# Designing a minibinder against a YciI family protein

The target was a YciI family protein from Actinomycetes, possibly a single domain of it. Its binding site combined helical surfaces with neighbouring strands and loops, and the binder was a helical protein of 91 residues. All structures and binding effects described here were computed, and none was measured.

Target sequence: MRYLILLKSDGDFGMPPTELFTAIGELGAEAVAAGVFVETGGLAPLDGSTLVTLAGGEITVSSEFEQSPAETVAAYTIYDVESVEEVVAWTERFFEVHRKHWPVWSGKAEIRQIFNGM

Starting binder sequence: SEKEEYLDELLEFPEDSRETASPAALFFALAFAFSYLLEPYNYSLSREDYDRFSDRQSRIAKRVLDSDDDDEELKEEVVSLQKDILFAFLR

Predicted starting complex, target first:
């Protein structure tokens, strides 16, 4: 089963300590070795991004978004796991890495199943 | 400056870890450094540099899925991208 993990974070947390990135790298390598990693990517800020809307039969193209900063996705990850509990466990470990190495940081992960991946 | 000192420390990370880290470990460290530094600190990358680095990062990500732990060519590409990103931040 494939899950989309949408990482959201909003705030000024200072500079990330460099040991955070080593720990994230090690965790990511474990996910690859476990065969659950499919894809990850950082997303561009909404500033400079494009919104295309169809409403009332009209198509518009804009660079203005209604989305609040707290709900803006900064990164996505796709995992292929056997249960939602597995992806939750990986996500808990990701947050434990932040709690250990960068405790001022806060964020949330929205986890949604991908049905079309069959 | 503090910015330059911090970025110099990040530059040394991939080289310090190169012999012991897998290509996947180096890639994930780079990917999150790039992601976390762009938004909170508004480091000045041109749109062209941003698009170019994101494209290279995406191509490396696909190779990481198929990599062996000892793929030295892939490790060199990850380190090269890290250095290019950090030098662009220092400009």
């Amino acid at each position: 089963m494939r899950y989309l993990i949408l990482l959201k974070s909003d705030g000024d947390f200072g500079m990330p300590p460099t040991e955070l990135f080593t720990a994230i790298g090690e965790l990511g390598a474990e996910a690859v070795a476990a065969g659950v990693f499919v894809e990850t990517g950082g997303l561009a800020p909404l500033d400079g991004s494009t919104l295309v809307t169809l409403a009332g039969g009209e198509i518009t193209v804009s660079s203005e978004f209604e989305q609040s900063p707290a709900e803006t996705v900064a990164a996505y990850t796709i995992y292929d796991v056997e249960s939602v509990e597995e992806v939750v466990a990986w996500t808990e470990r990701f947050f434990e890495v932040h709690r250990k190495h960068w405790p001022v940081w806060s964020g949330k992960a929205e986890i949604r199943q991908i049905f079309n991946g069959m | 400056s503090e910015k330059e000192e911090y970025l110099d420390e990040l530059l040394e990370f991939p080289e310090d870890s190169r012999e012991t880290a897998s290509p996947a470990a180096l890639f994930f460290a780079l990917a999150f450094a790039f992601s976390y530094l762009l938004e909170p600190y508004n480091y000045s990358l041109s749109r062209e540099d941003y698009d170019r680095f994101s494209d290279r990062q995406s191509r490396i990500a696909k190779r990481v899925l198929d990599s062996d732990d000892d793929d030295e060519e892939l490790k060199e590409e990850v380190v090269s991208l890290q250095k290019d990103i950090l030098f662009a931040f220092l400009r």

Each candidate added a few swaps to the running best, initially the starting design, and was compared with it. Swaps always refer to binder residues.

## The helical face and its edges

Candidate 1 combined E9Y and F28I. In binder helix 1, E9 had hydrogen-bonded to target T18; in helix 2, F28 had covered target G25, G28, V32, F37 and T40. Predicted affinity was essentially unchanged. Y9 touched T18 without the bond, while I28 traded V32 and T40 for I24. Glycines leave a helix surface open, which may let either hydrophobic shape lie against it.

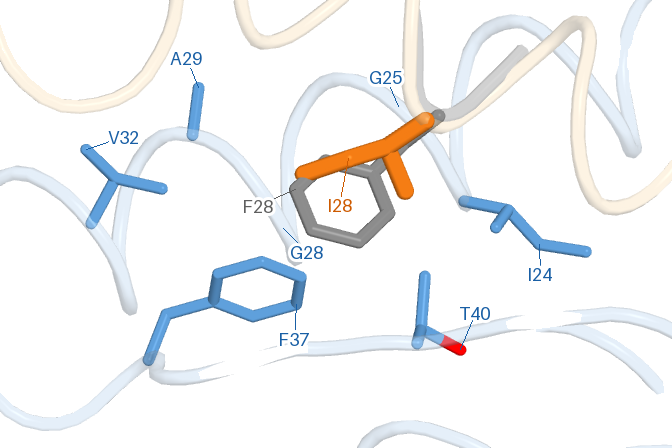
F28I near target G25, G28 and F37, with the old side chain gray, the new one orange and target residues blue. Here and below, any dashes link polar atoms that lie close in one sampled model; the description keeps to bonds found in a majority of the models.

Candidate 2 carried Y6F, A24Y and A25L. Y6 had rested on target M15, P16 and T18 and hydrogen-bonded to the P16 backbone, A24 had touched target A29 and V32, and A25 had faced target G25. This was a far poorer predicted binder, with no reliable pose. Losing the hydroxyl or crowding the alanine sites could have been responsible.

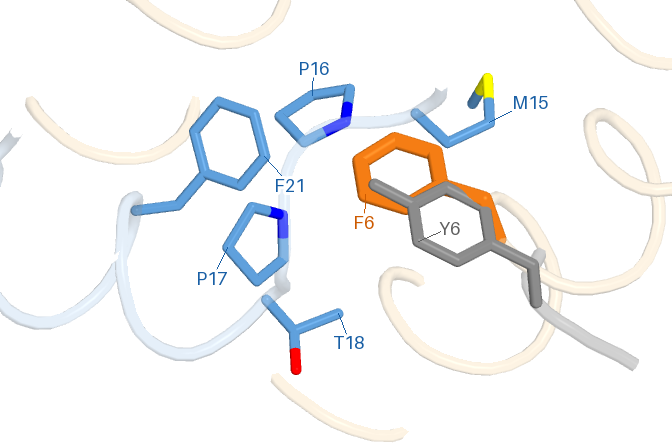
Y6F beside target M15, P16 and T18.

Candidate 3 introduced A33I in helix 2, with R47L and L65E in helix 3. A33 had contacted target F21, R47 had grazed target G48, and L65 had leaned on target F37. Predicted affinity held steady. I33 kept the F21 contact, L47 stayed peripheral, and E65 only brushed F37, suggesting that little depended on packing at binder position 65.

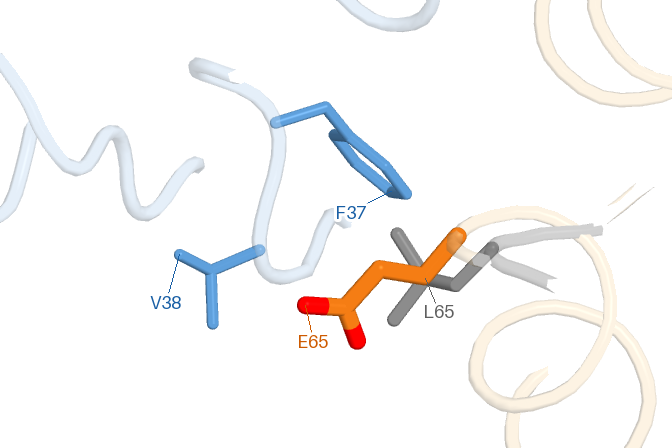
L65E near target F37 and V38.

Candidate 4 made the helix 3 swaps R47H, Y50F and L65F. Of the old residues, only L65 had packed on the target, at F37. Again, predicted affinity hardly moved. H47 remained marginal, F50 reached target A44, and F65 spread over target V32, F37, V38 and E39. Extra contact at this edge apparently added little.

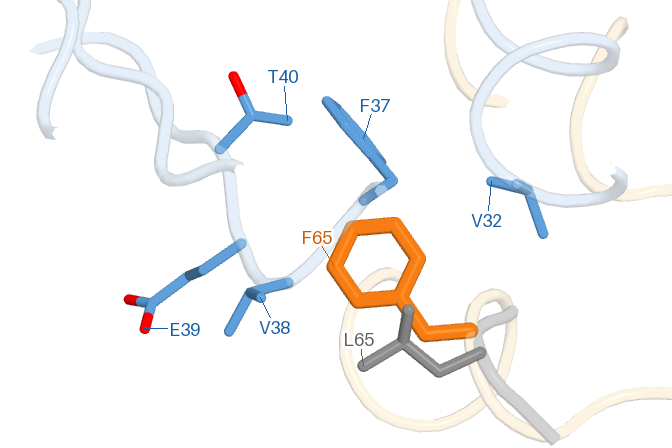
L65F with target V32, F37, V38 and E39.

## Binder helix 2 and the surface beneath it

Candidate 5 joined A24Y, S35Y and Y36V. A24 had sat against target A29 and V32, S35 had lacked a steady partner, and Y36 had contacted target L20, F21, H98 and W102, hydrogen-bonding to H98. Predicted affinity decreased sharply, and no dependable pose emerged. Valine could hardly replace the tyrosine's reach or bond, but the added rings were also suspects, particularly A24Y, shared with candidate 2.

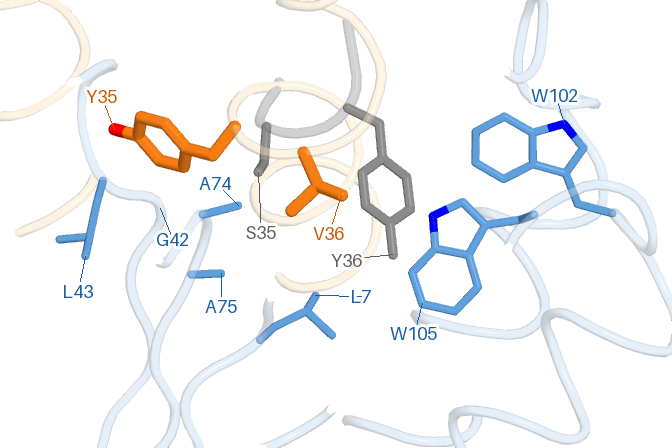
Y36V and S35Y, overlaid on the earlier design's pose, near target A75, W102 and W105.

Candidate 6 paired A25L with L37M. A25 had faced target G25, and L37 had just brushed target P16. It was an equally good predicted binder. L25 extended to target E26, while M37 found no steady partner. Leucine evidently fitted at position 25, making it a less likely sole cause of candidate 2's result.

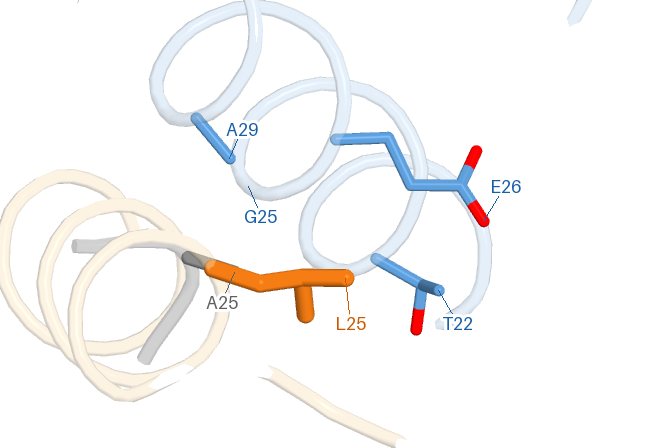
A25L beside target G25 and E26.

Candidate 7 brought A21M, in the loop before helix 2, and S35I. Neither old residue had made steady target contact. The result was a better predicted binder, and it became the running best. M21 packed on target T22, and I35 on target G42 and A75. Both plausibly buried previously unused surface, though their contributions could not be separated.

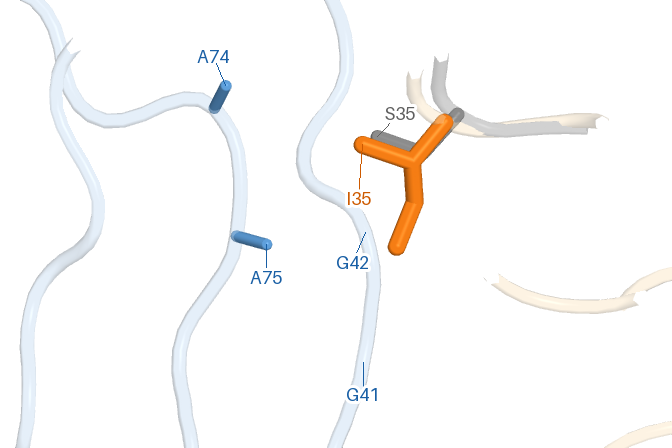
S35I near target G42 and A75.

Candidate 8 combined F28I with A31I. F28 had covered the patch around target G25, G28 and F37, whereas A31 had had no regular partner. Predicted affinity stayed level. I28 again reached target I24 while giving up V32 and T40, and I31 picked up T40, so packing seemed merely redistributed.

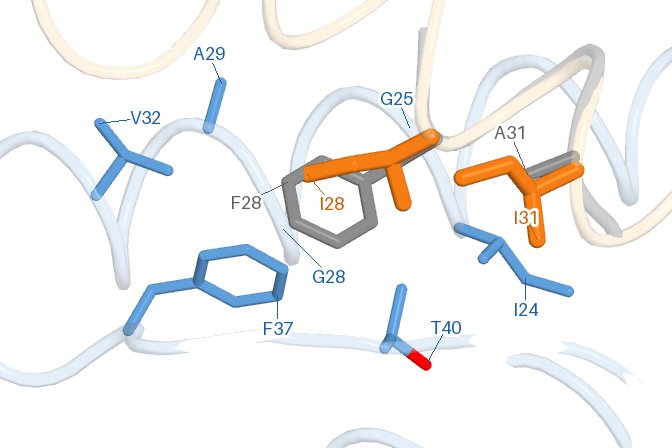
F28I and A31I with target I24, G28, F37 and T40.

Candidate 9 carried F28Y, Y36F and Y41L. F28 had occupied that same patch, Y36 had touched target L20, H98 and W102 and bonded to H98, and Y41, in the loop after helix 2, had rested on target M15. Predicted affinity decreased. Y28 lost target G25 and L41 kept M15. F36 added target P16 and W105 but could not bond to H98. That missing bond was a plausible cause, as was a new hydroxyl in the largely nonpolar patch at position 28.

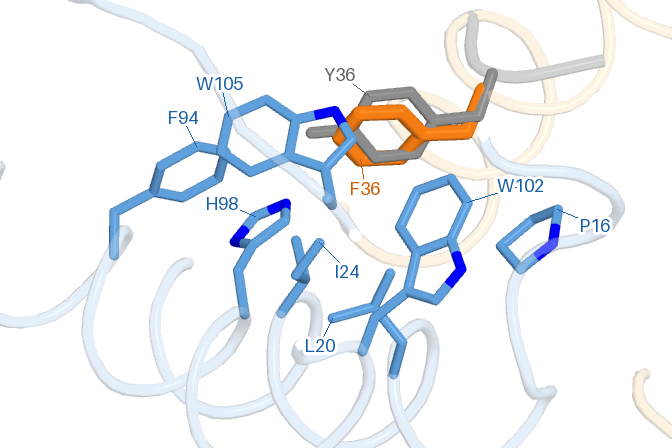
Y36F among target P16, L20, H98, W102 and W105.

Candidate 10 grouped F13W, F28I and A33I. Binder F13 had packed on target T18 and F21, F28 on the glycine patch, and A33 on target F21. Predicted affinity increased, and these swaps were carried forward. W13 kept the old contacts and hydrogen-bonded to target T22, which its indole NH allows. I28 reached target I24, I33 stayed on F21, and binder Y41 gained a bond to target D12. Since both isoleucines had appeared in neutral candidates, W13 was the likeliest contributor, though it was never tested alone.

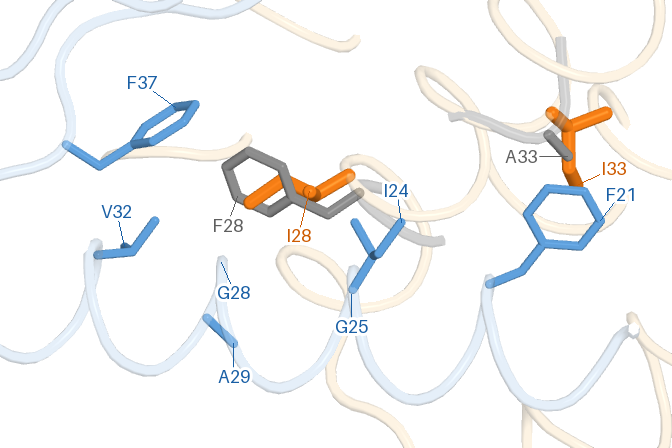
F28I and A33I with target F21, I24, G25 and F37.

Candidate 11 enlarged two alanines through A25F and A29M. They had touched target G25 and F21, respectively. It proved a much poorer predicted binder. F25 spread across target T22, G25 and E26, and M29 stayed on F21, but binder W13 lost target T18 and F21, and binder M21 lost T22. The added bulk probably displaced these neighbours. Because leucine had been tolerated at position 25, size there was not a sufficient explanation.

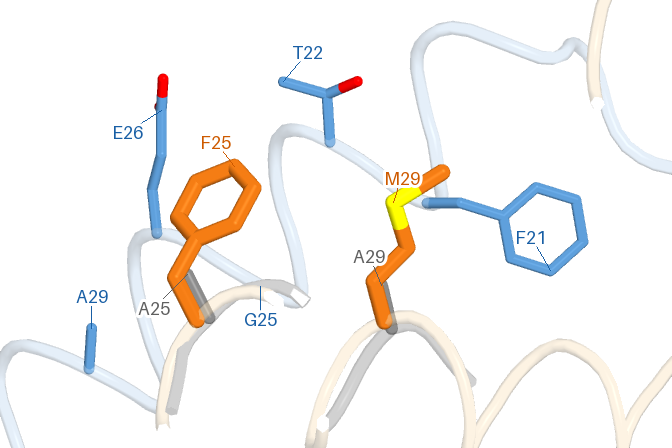
A25F and A29M near target F21, T22, G25 and E26.

## The target's loops and the interface rim

Candidate 12 made the conservative swaps Y6F and I35L. Y6 had packed on target M15 and P16 and bonded to the P16 backbone; I35 had touched target G42 and A75. Predicted affinity decreased. F6 kept the packing without the bond, and L35 shifted from G42 to target A74, retaining A75. Either the lost hydroxyl or leucine's different branching could explain the decline.

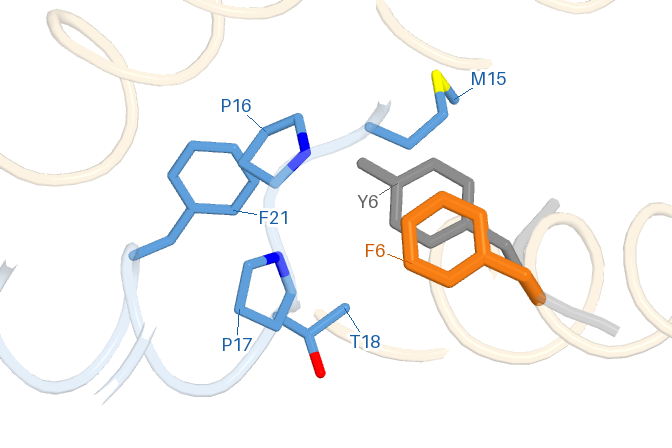
Y6F next to target M15 and P16.

Candidate 13 combined E2M, E39H and Y41F. E2 had had no steady target contact, and binder E39 had skimmed target L43, A44 and P45. Y41 had packed on target G14 and M15, hydrogen-bonding to D12 and the G14 backbone. This was a poorer predicted binder. M2 stayed unengaged and H39 touched P45, but F41 no longer held the target loop, suggesting that the hydroxyl had positioned the ring.

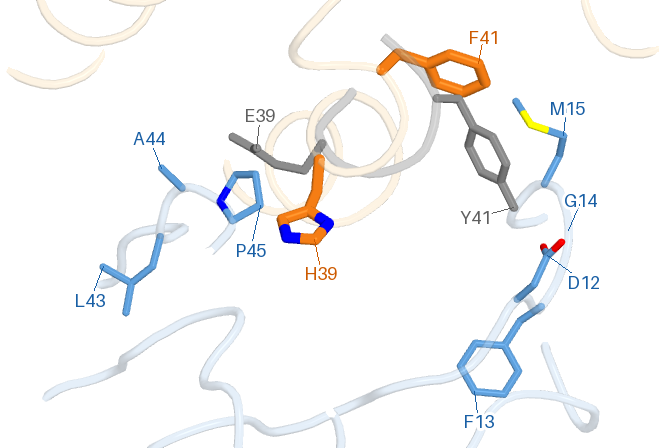
Y41F and E39H near target D12, G14, M15 and P45.

Candidate 14 introduced D16K in helix 1, with F27V and L38V in helix 2. None of the old residues had steadily touched the target. Predicted affinity increased, making this the running best. The replacements made no steady contact either, although binder Y36 gained target I24. The contacts did not really explain the gain; altered charge or packing within the binder might have contributed.

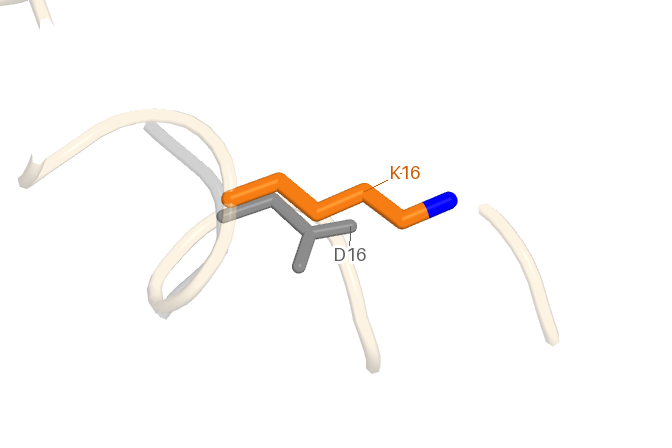
D16K, with no target residue close enough to be drawn.

Candidate 15 paired L37R with E39Q. L37 had by then settled on target M15, while binder E39 had grazed target A44 and P45. A large decrease in predicted affinity followed. R37 lay against target P16 instead, Q39 touched target G42, and binder Y41 lost its bonds to D12 and G14. A charged side chain may have suited this nonpolar stretch of loop badly.

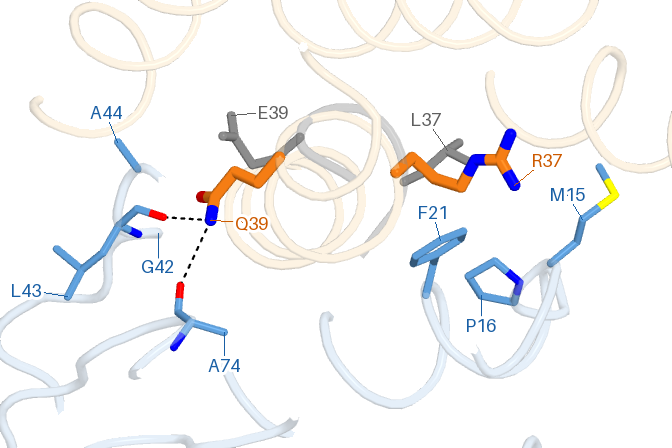
L37R and E39Q with target M15, P16 and G42.

Candidate 16 brought together E2M, A31I and E39H. E2 had lacked a target partner, A31 had brushed target T40, and binder E39 had skimmed target A44 and P45. Predicted affinity was about the same. I31 packed on T40, while M2 and H39 stayed largely free. This pointed toward Y41F as candidate 13's liability, although binder Y41 lost its D12 bond here without evident cost.

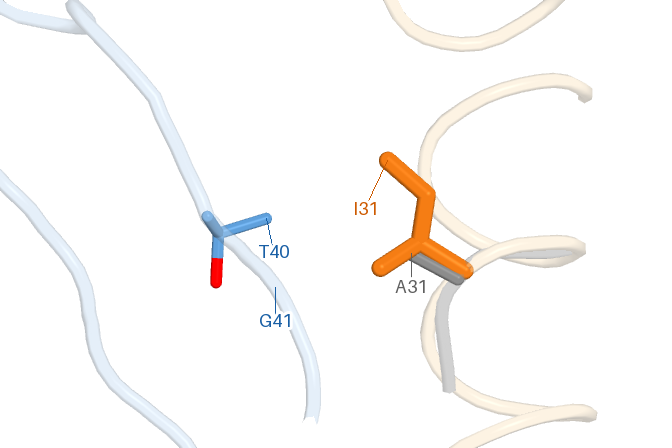
A31I beside target T40 and G41.

Candidate 17 carried Y6F, L10M and L37K. Y6 had contacted target M15 and P16, bonding to the latter's backbone; L10 had touched target T18, and L37 target M15. It was a far poorer predicted binder. F6 retained only M15, M10 and K37 lacked steady contacts, and binder E9 lost its bond to T18. The grip on this region appeared to loosen, though no single swap could be blamed.

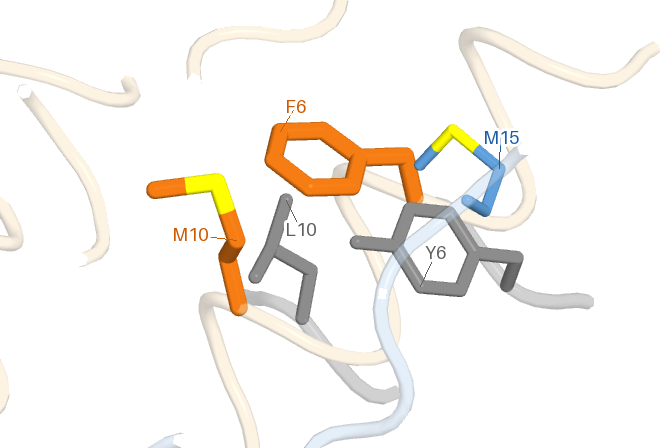
Y6F and L10M near target M15, with the old binder overlaid on the new pose.

## What the target favored

Candidate 14 was the best design overall, a far better predicted binder than the start, with a confidently modelled interface. It carried F13W, D16K, A21M, F27V, F28I, A33I, S35I and L38V.

Final binder sequence: SEKEEYLDELLEWPEKSRETMSPAALVIALAFIFIYLVEPYNYSLSREDYDRFSDRQSRIAKRVLDSDDDDEELKEEVVSLQKDILFAFLR

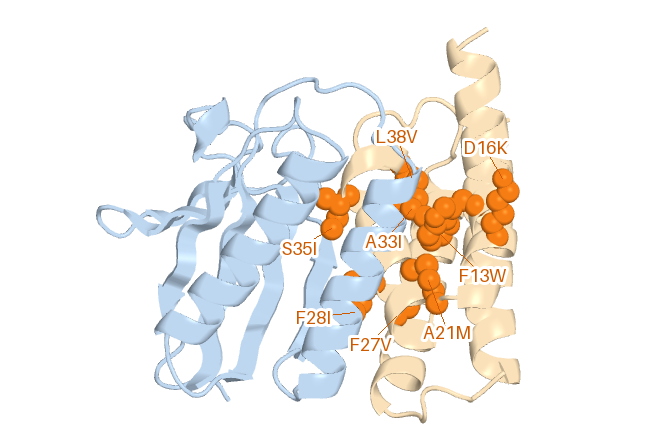
The final complex, with the target pale blue, the binder pale orange and side chains that differ from the start as orange spheres.

The predictions favored a hydrophobic helix 2, with I28 or F28 over target G25 and G28, F32 against target I24 and F94, I33 or A33 on target F21, I35 on target G42 and A75, and L37 on target M15. Binder M21 and W13 covered target T22 and its surroundings.

They also favored aromatic residues able to hydrogen-bond: Y6 to the target P16 backbone, W13 to target T22, Y36 to target H98, and Y41 to the target's D12 and G14. Extra packing from binder positions 31, 50 and 65 brought no evident benefit.

Every swap came with others, so the cautions remain inferences. The predictions argued against replacing those tyrosines, placing tyrosine at binder position 24, enlarging positions 25 and 29 together, or putting a positive charge at position 37.